Target, the large ribosomal RNA subunit accumulation protein YceD from Succinivibrionaceae: MQKVKIPQKVDPRYTAAKRLDYVGIIPKEKLERLQGIVEEIVEDAEVRLTFGVDLQGITAIEGSVGTAVKCVCQRCGELFDLKLNSEIRYTPDLKKVEELGLEDLYDYVEVDEFGEVDLYQILEDELILSLPSSPRHEDADCPEGGKEWVAGEFIEPEKANPFAVLSKLKSK

Starting minibinder, 64 residues: VERILELFRRVLDRLPGRRMRRRLEEFAEDFLEALREHEGDDPEEIRMIDFAMEVVLAFMRRRQ

Modelled complex:
Amino acid sequence: MQKVKIPQKVDPRYTAAKRLDYVGIIPKEKLERLQGIVEEIVEDAEVRLTFGVDLQGITAIEGSVGTAVKCVCQRCGELFDLKLNSEIRYTPDLKKVEELGLEDLYDYVEVDEFGEVDLYQILEDELILSLPSSPRHEDADCPEGGKEWVAGEFIEPEKANPFAVLSKLKSK
Amino acid sequence: VERILELFRRVLDRLPGRRMRRRLEEFAEDFLEALREHEGDDPEEIRMIDFAMEVVLAFMRRRQ
Repeated sequence: MQKVKIPQKVDPRYTAAKRLDYVGIIPKEKLERLQGIVEEIVEDAEVRLTFGVDLQGITAIEGSVGTAVKCVCQRCGELFDLKLNSEIRYTPDLKKVEELGLEDLYDYVEVDEFGEVDLYQILEDELILSLPSSPRHEDADCPEGGKEWVAGEFIEPEKANPFAVLSKLKSK
Repeated sequence: VERILELFRRVLDRLPGRRMRRRLEEFAEDFLEALREHEGDDPEEIRMIDFAMEVVLAFMRRRQ
């Protein structure tokens, strides 16, 4: 099945007036800022966007963005997989949102000098902000899981080396 | 750590939306809480600081 790229820039007022939907992707190679944070972006970002005008006349961009990444575990330094998802509700209509007291319901998005929004930038912002502040994989899967530093001494669990133990018994 | 906080403040001053600023502020607060709970100066702390630095630099690279 072919996956369709969403447009990088759109006129949000025109698009909302036509009530257009976008279901598609952002190619992972376009997510350069996110790539600088994580070890690998595993898949293209999947995007669903609905443009519309609500009953109060506010232009709204609603939907979701998601991808999968490989992160360095902050506890042990090993790679682990992490799913990123964010729900969005954006508007270019800052003054109207403020006049109606709806600042907590909408994220403001700037339009450029041509009246367009950079969808790739705002959706990449969403993916970055969906990262945990300190990504870690589950303690059970972490090589150093749950271990505390003890009084200037780091004691690894004594690993029974089957060959070393067997060698010691045989030499007797 | 002081350098990362300085960079966060600079980014926050330049972000256009109130809600975006609040979300990045929350990220920074969560990072500081995680760092405080860690209580160490080991490789884990270095990784935590490096990760937060990459996030703030990513927001510094936004186009206006």

The site combined a nonpolar surface, formed by the target's Ile37, Ile128, Leu129 and Leu131, with acidic residues including Asp107, Asp125 and Glu126. The binder's third helix laid Phe51, Val55 and Phe59 on the nonpolar part, while its second helix offered Arg19 and Arg23 to the acids. All structures and binding effects described here were computed, not measured. Each variant was made from the template, the best design up to that point.

## E44M and E54R

I'd call E44M with E54R a predicted winner, and this variant became the template. Met44 still lay against the target's Gln74 and Arg75 but gave up the glutamate's salt bridge to Arg136. Arg54 stayed on the target's Ile37 and added a salt bridge to Glu39. Replacing an acid with a base near Glu39 plausibly helped, though neither mutation was tested alone.

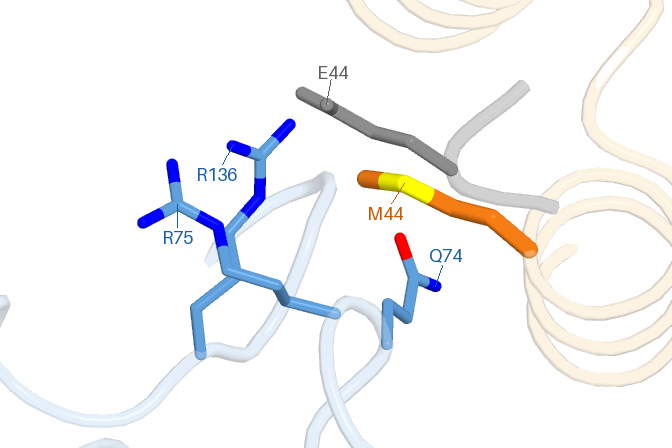
E44M beside the target's Gln74, Arg75 and Arg136, with the old side chain gray, the new one orange and target residues blue. The close-ups each come from a single predicted structure, whose polar contacts are dashed; the text goes by what most predictions agree on, which may be fewer bonds.

## M48E

The M48E variant looked like a far worse binder than the template in the prediction. Like methionine, Glu48 touched the target's Gln74, and it added hydrogen bonds to Gln74 and Ser134 and a salt bridge to Arg136. These may not have repaid the cost of stripping water from a carboxylate. Elsewhere, binder Met20 lost its hold on the target's Tyr90 and Asp107.

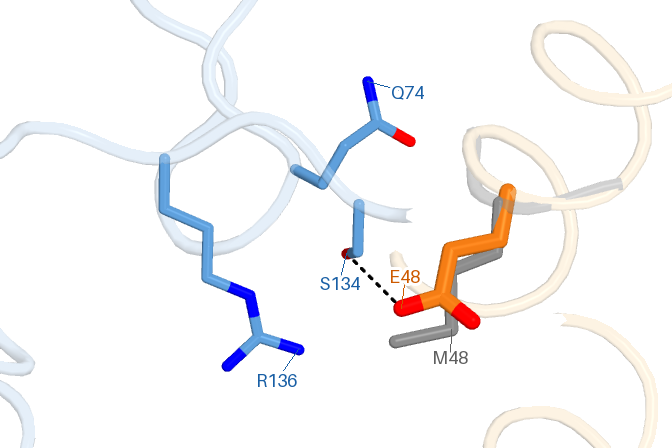
M48E with the target's Gln74, Ser134 and Arg136.

## L12Q and R62T

Versus the template, the L12Q/R62T variant was predicted to be much the weaker binder. Thr62 replaced a like-charge approach to the target's Arg33 with a hydrogen bond, but forfeited the salt bridge to Asp125, and the binder shifted. Position 12 had no steady target contact either way, although glutamine might have disturbed the binder's own packing. Either mutation could have been responsible.

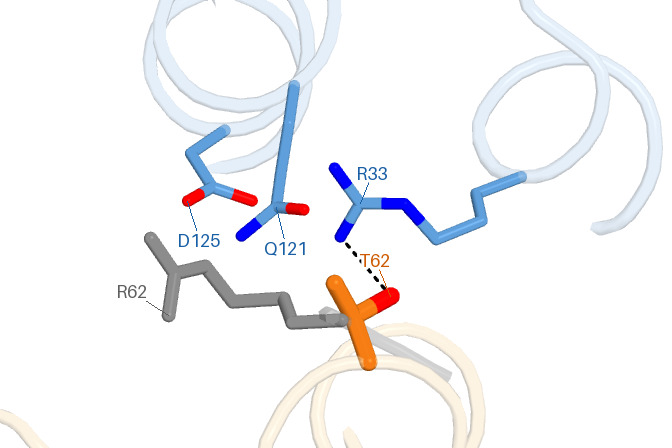
R62T with the target's Arg33, Gln121 and Asp125.

## R10Y

I'd call R10Y neutral for predicted binding, so the template stayed. Neither arginine nor tyrosine at this first-helix position engaged the target steadily, which probably explained the tolerance.

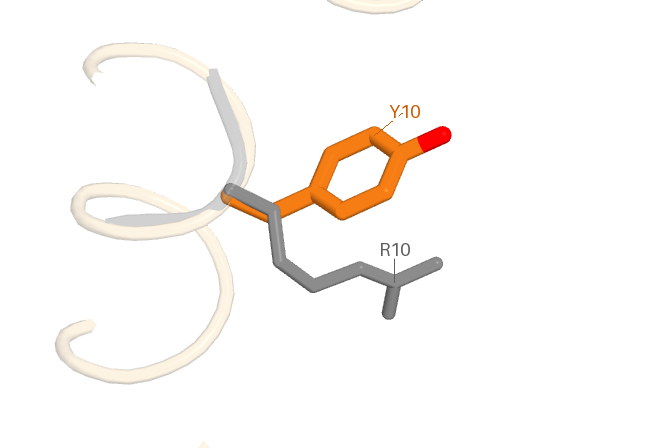
R10Y, with the old binder laid onto the new pose and no target residue close enough to draw.

## D30L

The D30L variant looked far worse than the template in the model. Both side chains rested on the target's Ser133, but the binder shifted and Arg23 lost its salt bridge to target Glu126. Leucine may have suited this polar neighbor poorly, although the local contact alone did not explain so large a decline.

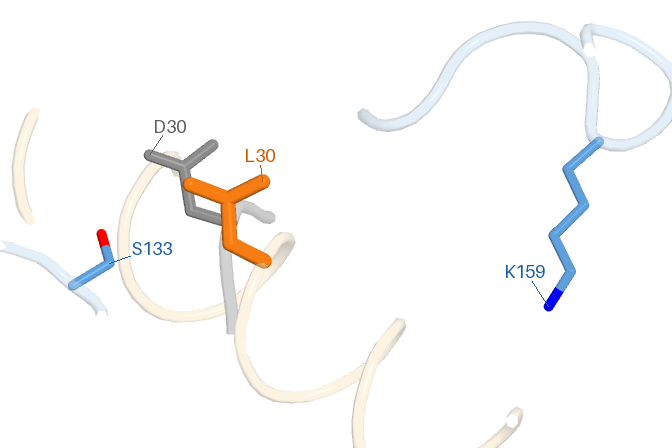
D30L with the target's Ser133 and Lys159.

## M48I

Versus the template, M48I was predicted to bind about equally well, and it was not retained. Isoleucine packed against the target's Gln74 as methionine had. Binder Met20 lost the same contacts as in M48E, so their loss alone was unlikely to explain that earlier result. Position 48 seemed to accept a change of nonpolar shape more readily than a negative charge.

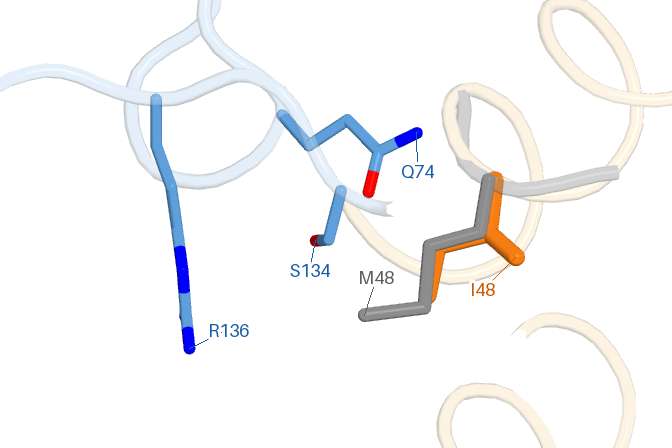
M48I with the target's Gln74, Ser134 and Arg136.

## R9A

I'd call R9A neutral in the prediction, and the template was unchanged. Arg9 had only grazed the target's Lys170, and alanine made no steady contact. Although the binder shifted, this side chain apparently contributed little.

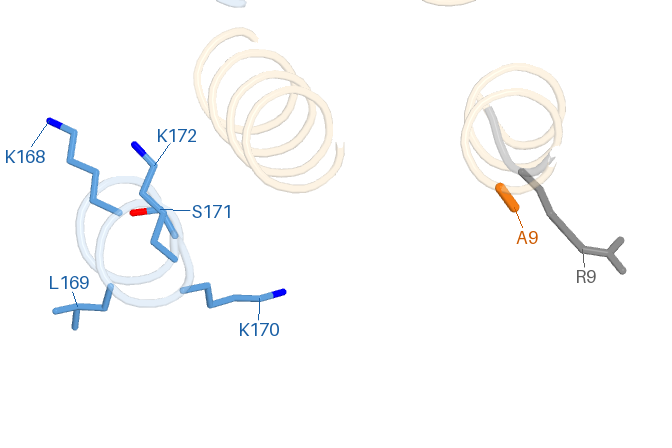
R9A near the target's tail, Lys168 to Lys172.

## G17M and R54L

The G17M/R54L variant looked like a far worse binder by computation. Gly17 had scarcely reached the target's Tyr108, whereas methionine packed against Tyr90, Val109 and Ile122. Leu54 kept the contact with target Ile37 but could not pair with Glu39. The binder shifted, and its Pro16 left Tyr108. Added bulk in the loop, the lost charge pair, or both may have been costly.

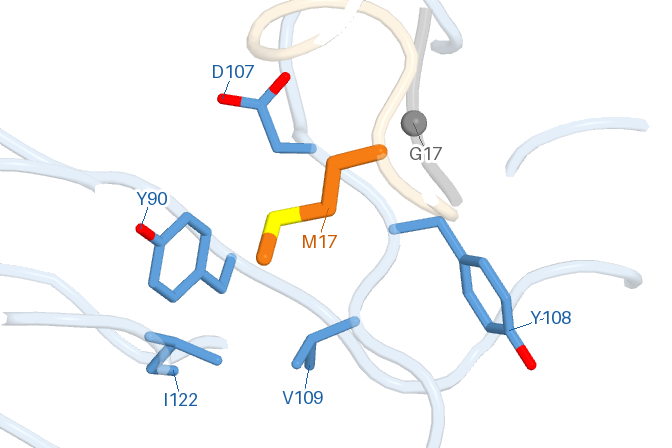
G17M with the target's Tyr90, Asp107, Tyr108, Val109 and Ile122.

## F31G and R54A

Versus the template, the F31G/R54A variant was expected to bind far more weakly. Ala54 still touched the target's Ile37 but lacked the salt bridge to Glu39. Phe31 had only brushed target Ser133, yet replacing it with glycine could have loosened the second helix and its packing within the binder. The two effects could not be separated.

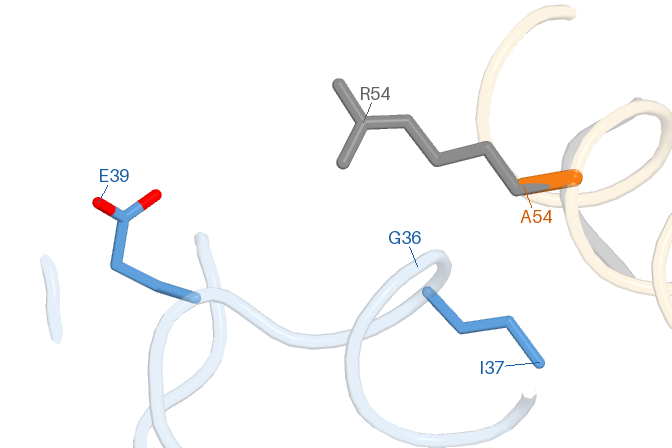
R54A with the target's Gly36, Ile37 and Glu39.

## R18Q and F31R

I'd call R18Q with F31R a heavy loser for predicted binding. Gln18 lost the arginine's contact with the target's Glu103. Arg31 reached target Ser133 and Ser134 and hydrogen-bonded to the Ser133 backbone, while binder Met20 came away from Leu129. The cause may have been less positive charge beside an acidic loop, the missing phenyl ring, or both.

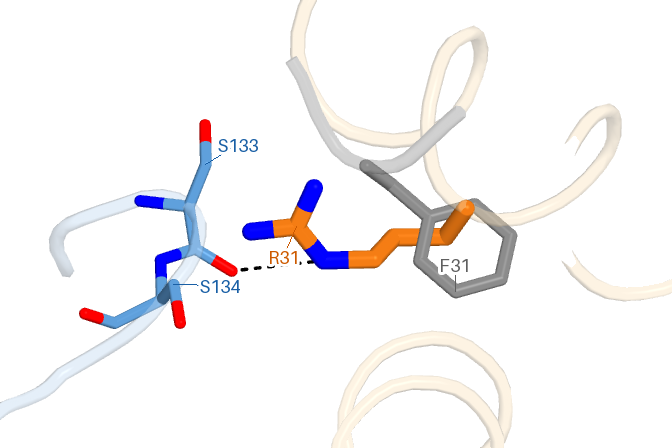
F31R with the target's Ser133 and Ser134.

## R23F

The R23F variant looked far worse than the template in the prediction. Phenylalanine preserved the packing against the target's Leu129 but could not replace the salt bridge to Glu126. The binder shifted, and its Arg19 paired with Glu126 instead. Nonpolar contact alone was apparently insufficient at position 23.

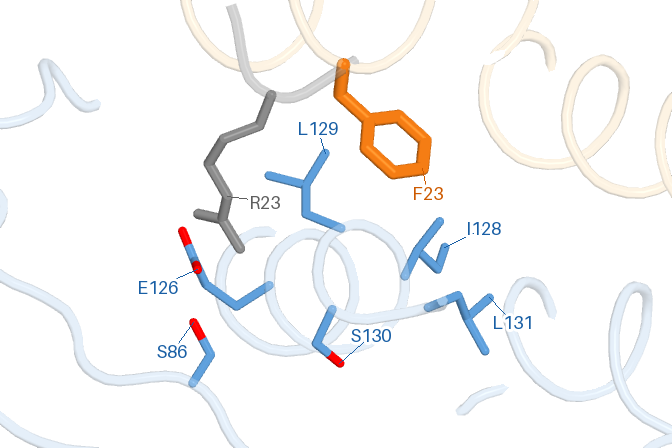
R23F with the target's Glu126, Leu129 and their neighbors.

## F59I

Versus the template, F59I was predicted to be the weaker binder by a wide margin. Isoleucine touched the same target residues as phenylalanine, Asp125, Ile128 and Leu129, but the binder moved. The partners alone did not explain the result, though a smaller, branched side chain may have covered this surface less well than a flat ring.

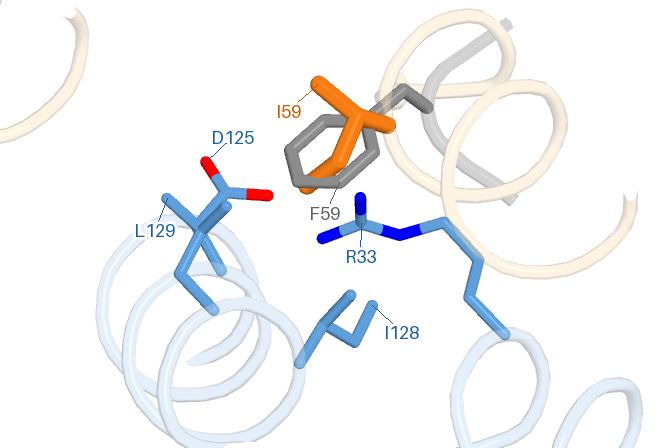
F59I with the target's Arg33, Asp125, Ile128 and Leu129.

## L5F and R23E

I'd call L5F with R23E a major loser in the model. Position 5 merely lost a glancing contact with the target's Leu169. Glu23 gave up the packing on target Leu129 and put a negative charge beside Glu126, and the binder shifted. Together with R23F, this suggested a need for positive charge here, although L5F may have contributed.

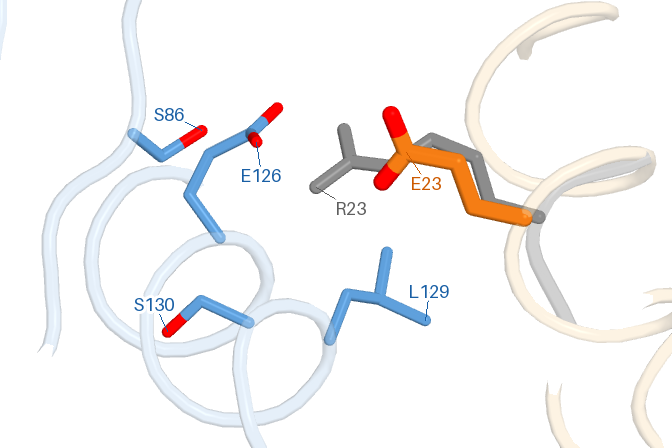
R23E with the target's Ser86, Glu126, Leu129 and Ser130.

## F8I and R18N

The F8I/R18N variant looked like a much worse binder in the prediction. The short Asn18 no longer reached the target's Glu103 and only skimmed Asp107, and the binder shifted. Position 8 had no steady target contact before or after, so any effect there was probably on the binder's fold. As with R18Q, the companion mutation left the role of Arg18 uncertain.

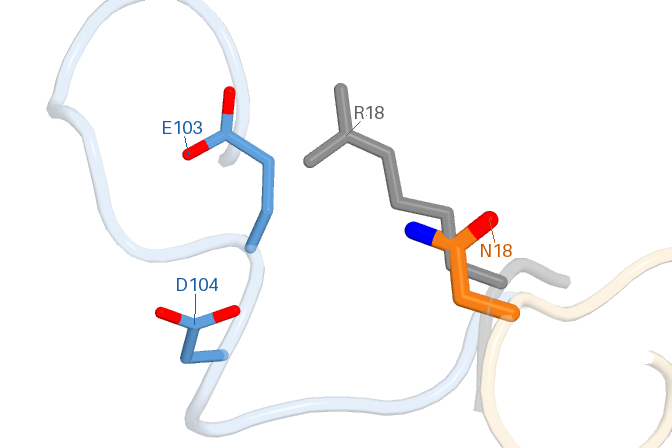
R18N with the target's Glu103 and Asp104.

## F27W

Versus the template, F27W was predicted to be the stronger binder, and it became the new template. Phenylalanine had rested on the target's Ser133. Tryptophan kept that contact, extended onto Pro132 and hydrogen-bonded to the backbone of Leu131. The indole offered both a broader face and an NH donor, which probably suited this loop. Binder Arg19 also gained contacts with the target's Asp104 and Leu105.

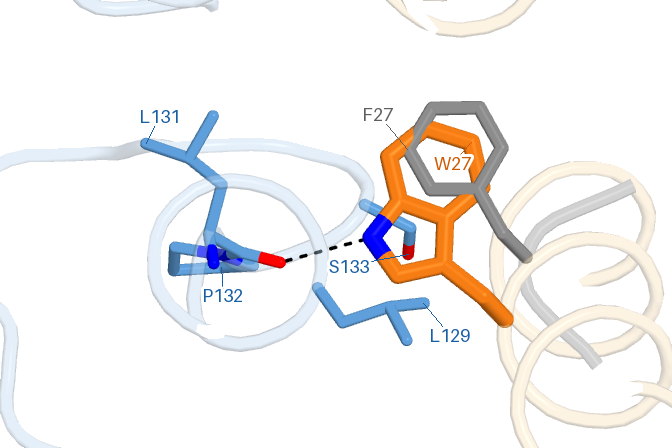
F27W with the target's Leu129, Leu131, Pro132 and Ser133.

## A34P and R54K

I'd call A34P with R54K a large predicted loss against the new template. Lys54 lay on the target's Ile37 just as arginine did, and neither paired with Glu39 in these models. Ala34 had been at the fringe of target Ser134, whereas proline met Trp149. Lacking a backbone NH, proline may have distorted the second helix, consistent with binder Trp27 leaving target Pro132, but it was not tested alone.

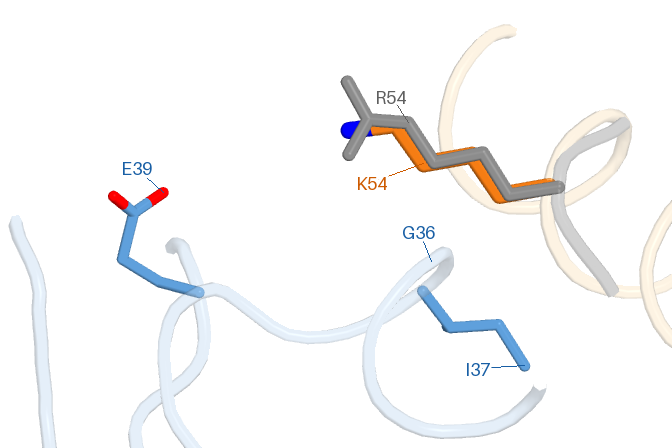
R54K with the target's Gly36, Ile37 and Glu39.

## R22I and Q64V

The R22I/Q64V variant looked like a worse binder than the template in the model. Ile22 abandoned the salt bridge to the target's Asp104, and binder Arg18 lost its own to Glu103. Val64 gave up only a faint contact with target Glu110. Weaker pairing with the acidic loop was the likelier cause, though unproven.

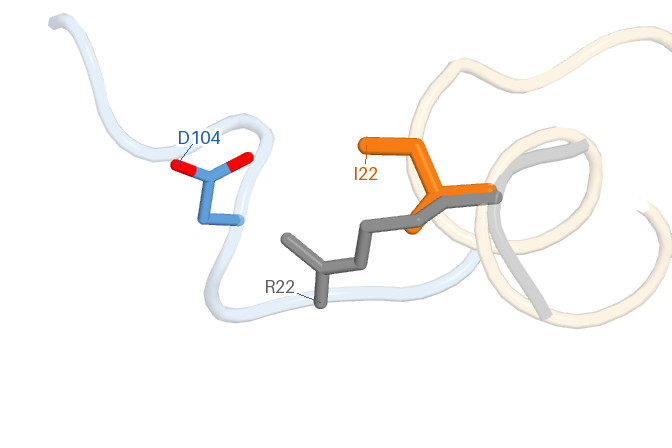
R22I with the target's Asp104.

## What the target favored

The best design carried F27W, E44M and E54R and was predicted to bind far better than the starting one, with a confidently modelled interface.

Final sequence: VERILELFRRVLDRLPGRRMRRRLEEWAEDFLEALREHEGDDPMEIRMIDFAMRVVLAFMRRRQ

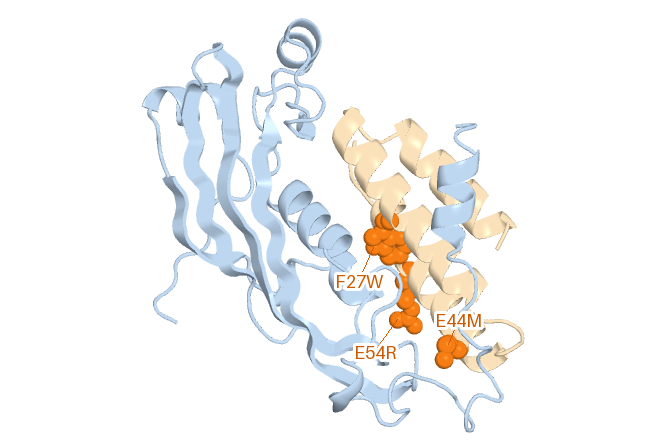
The final complex, with the target pale blue, the binder pale orange and the side chains that differ from the start as orange spheres.

The predictions favored nonpolar packing flanked by positive charge. Binder Phe51, Val55 and Phe59 covered the target's Ile37, Ile128, Leu129 and Leu131, with a ring preferred to isoleucine at 59. Position 27 favored tryptophan, which could both pack and donate a hydrogen bond along the target's Leu131 to Ser133. Position 48 accepted methionine or isoleucine beside target Gln74. Met44 and Arg54 were supported only as a pair, and the latter's bridge to target Glu39 was absent from the final model.

Binder Arg18, Arg19, Arg22 and Arg23 faced the target's Glu103, Asp104, Asp107 and Glu126, while Arg62 paired with Asp125. Among these arginines, the evidence was most direct for Arg23. Binder positions 9 and 10 tolerated the changes tried.

The predictions argued against removing those interface arginines, or placing glutamate at 48, leucine at 30 or isoleucine at 59. More tentatively, they disfavored bulk at 17, loss of Phe31, and glycine or proline within the second helix. Extra contacts alone did not ensure better predicted binding.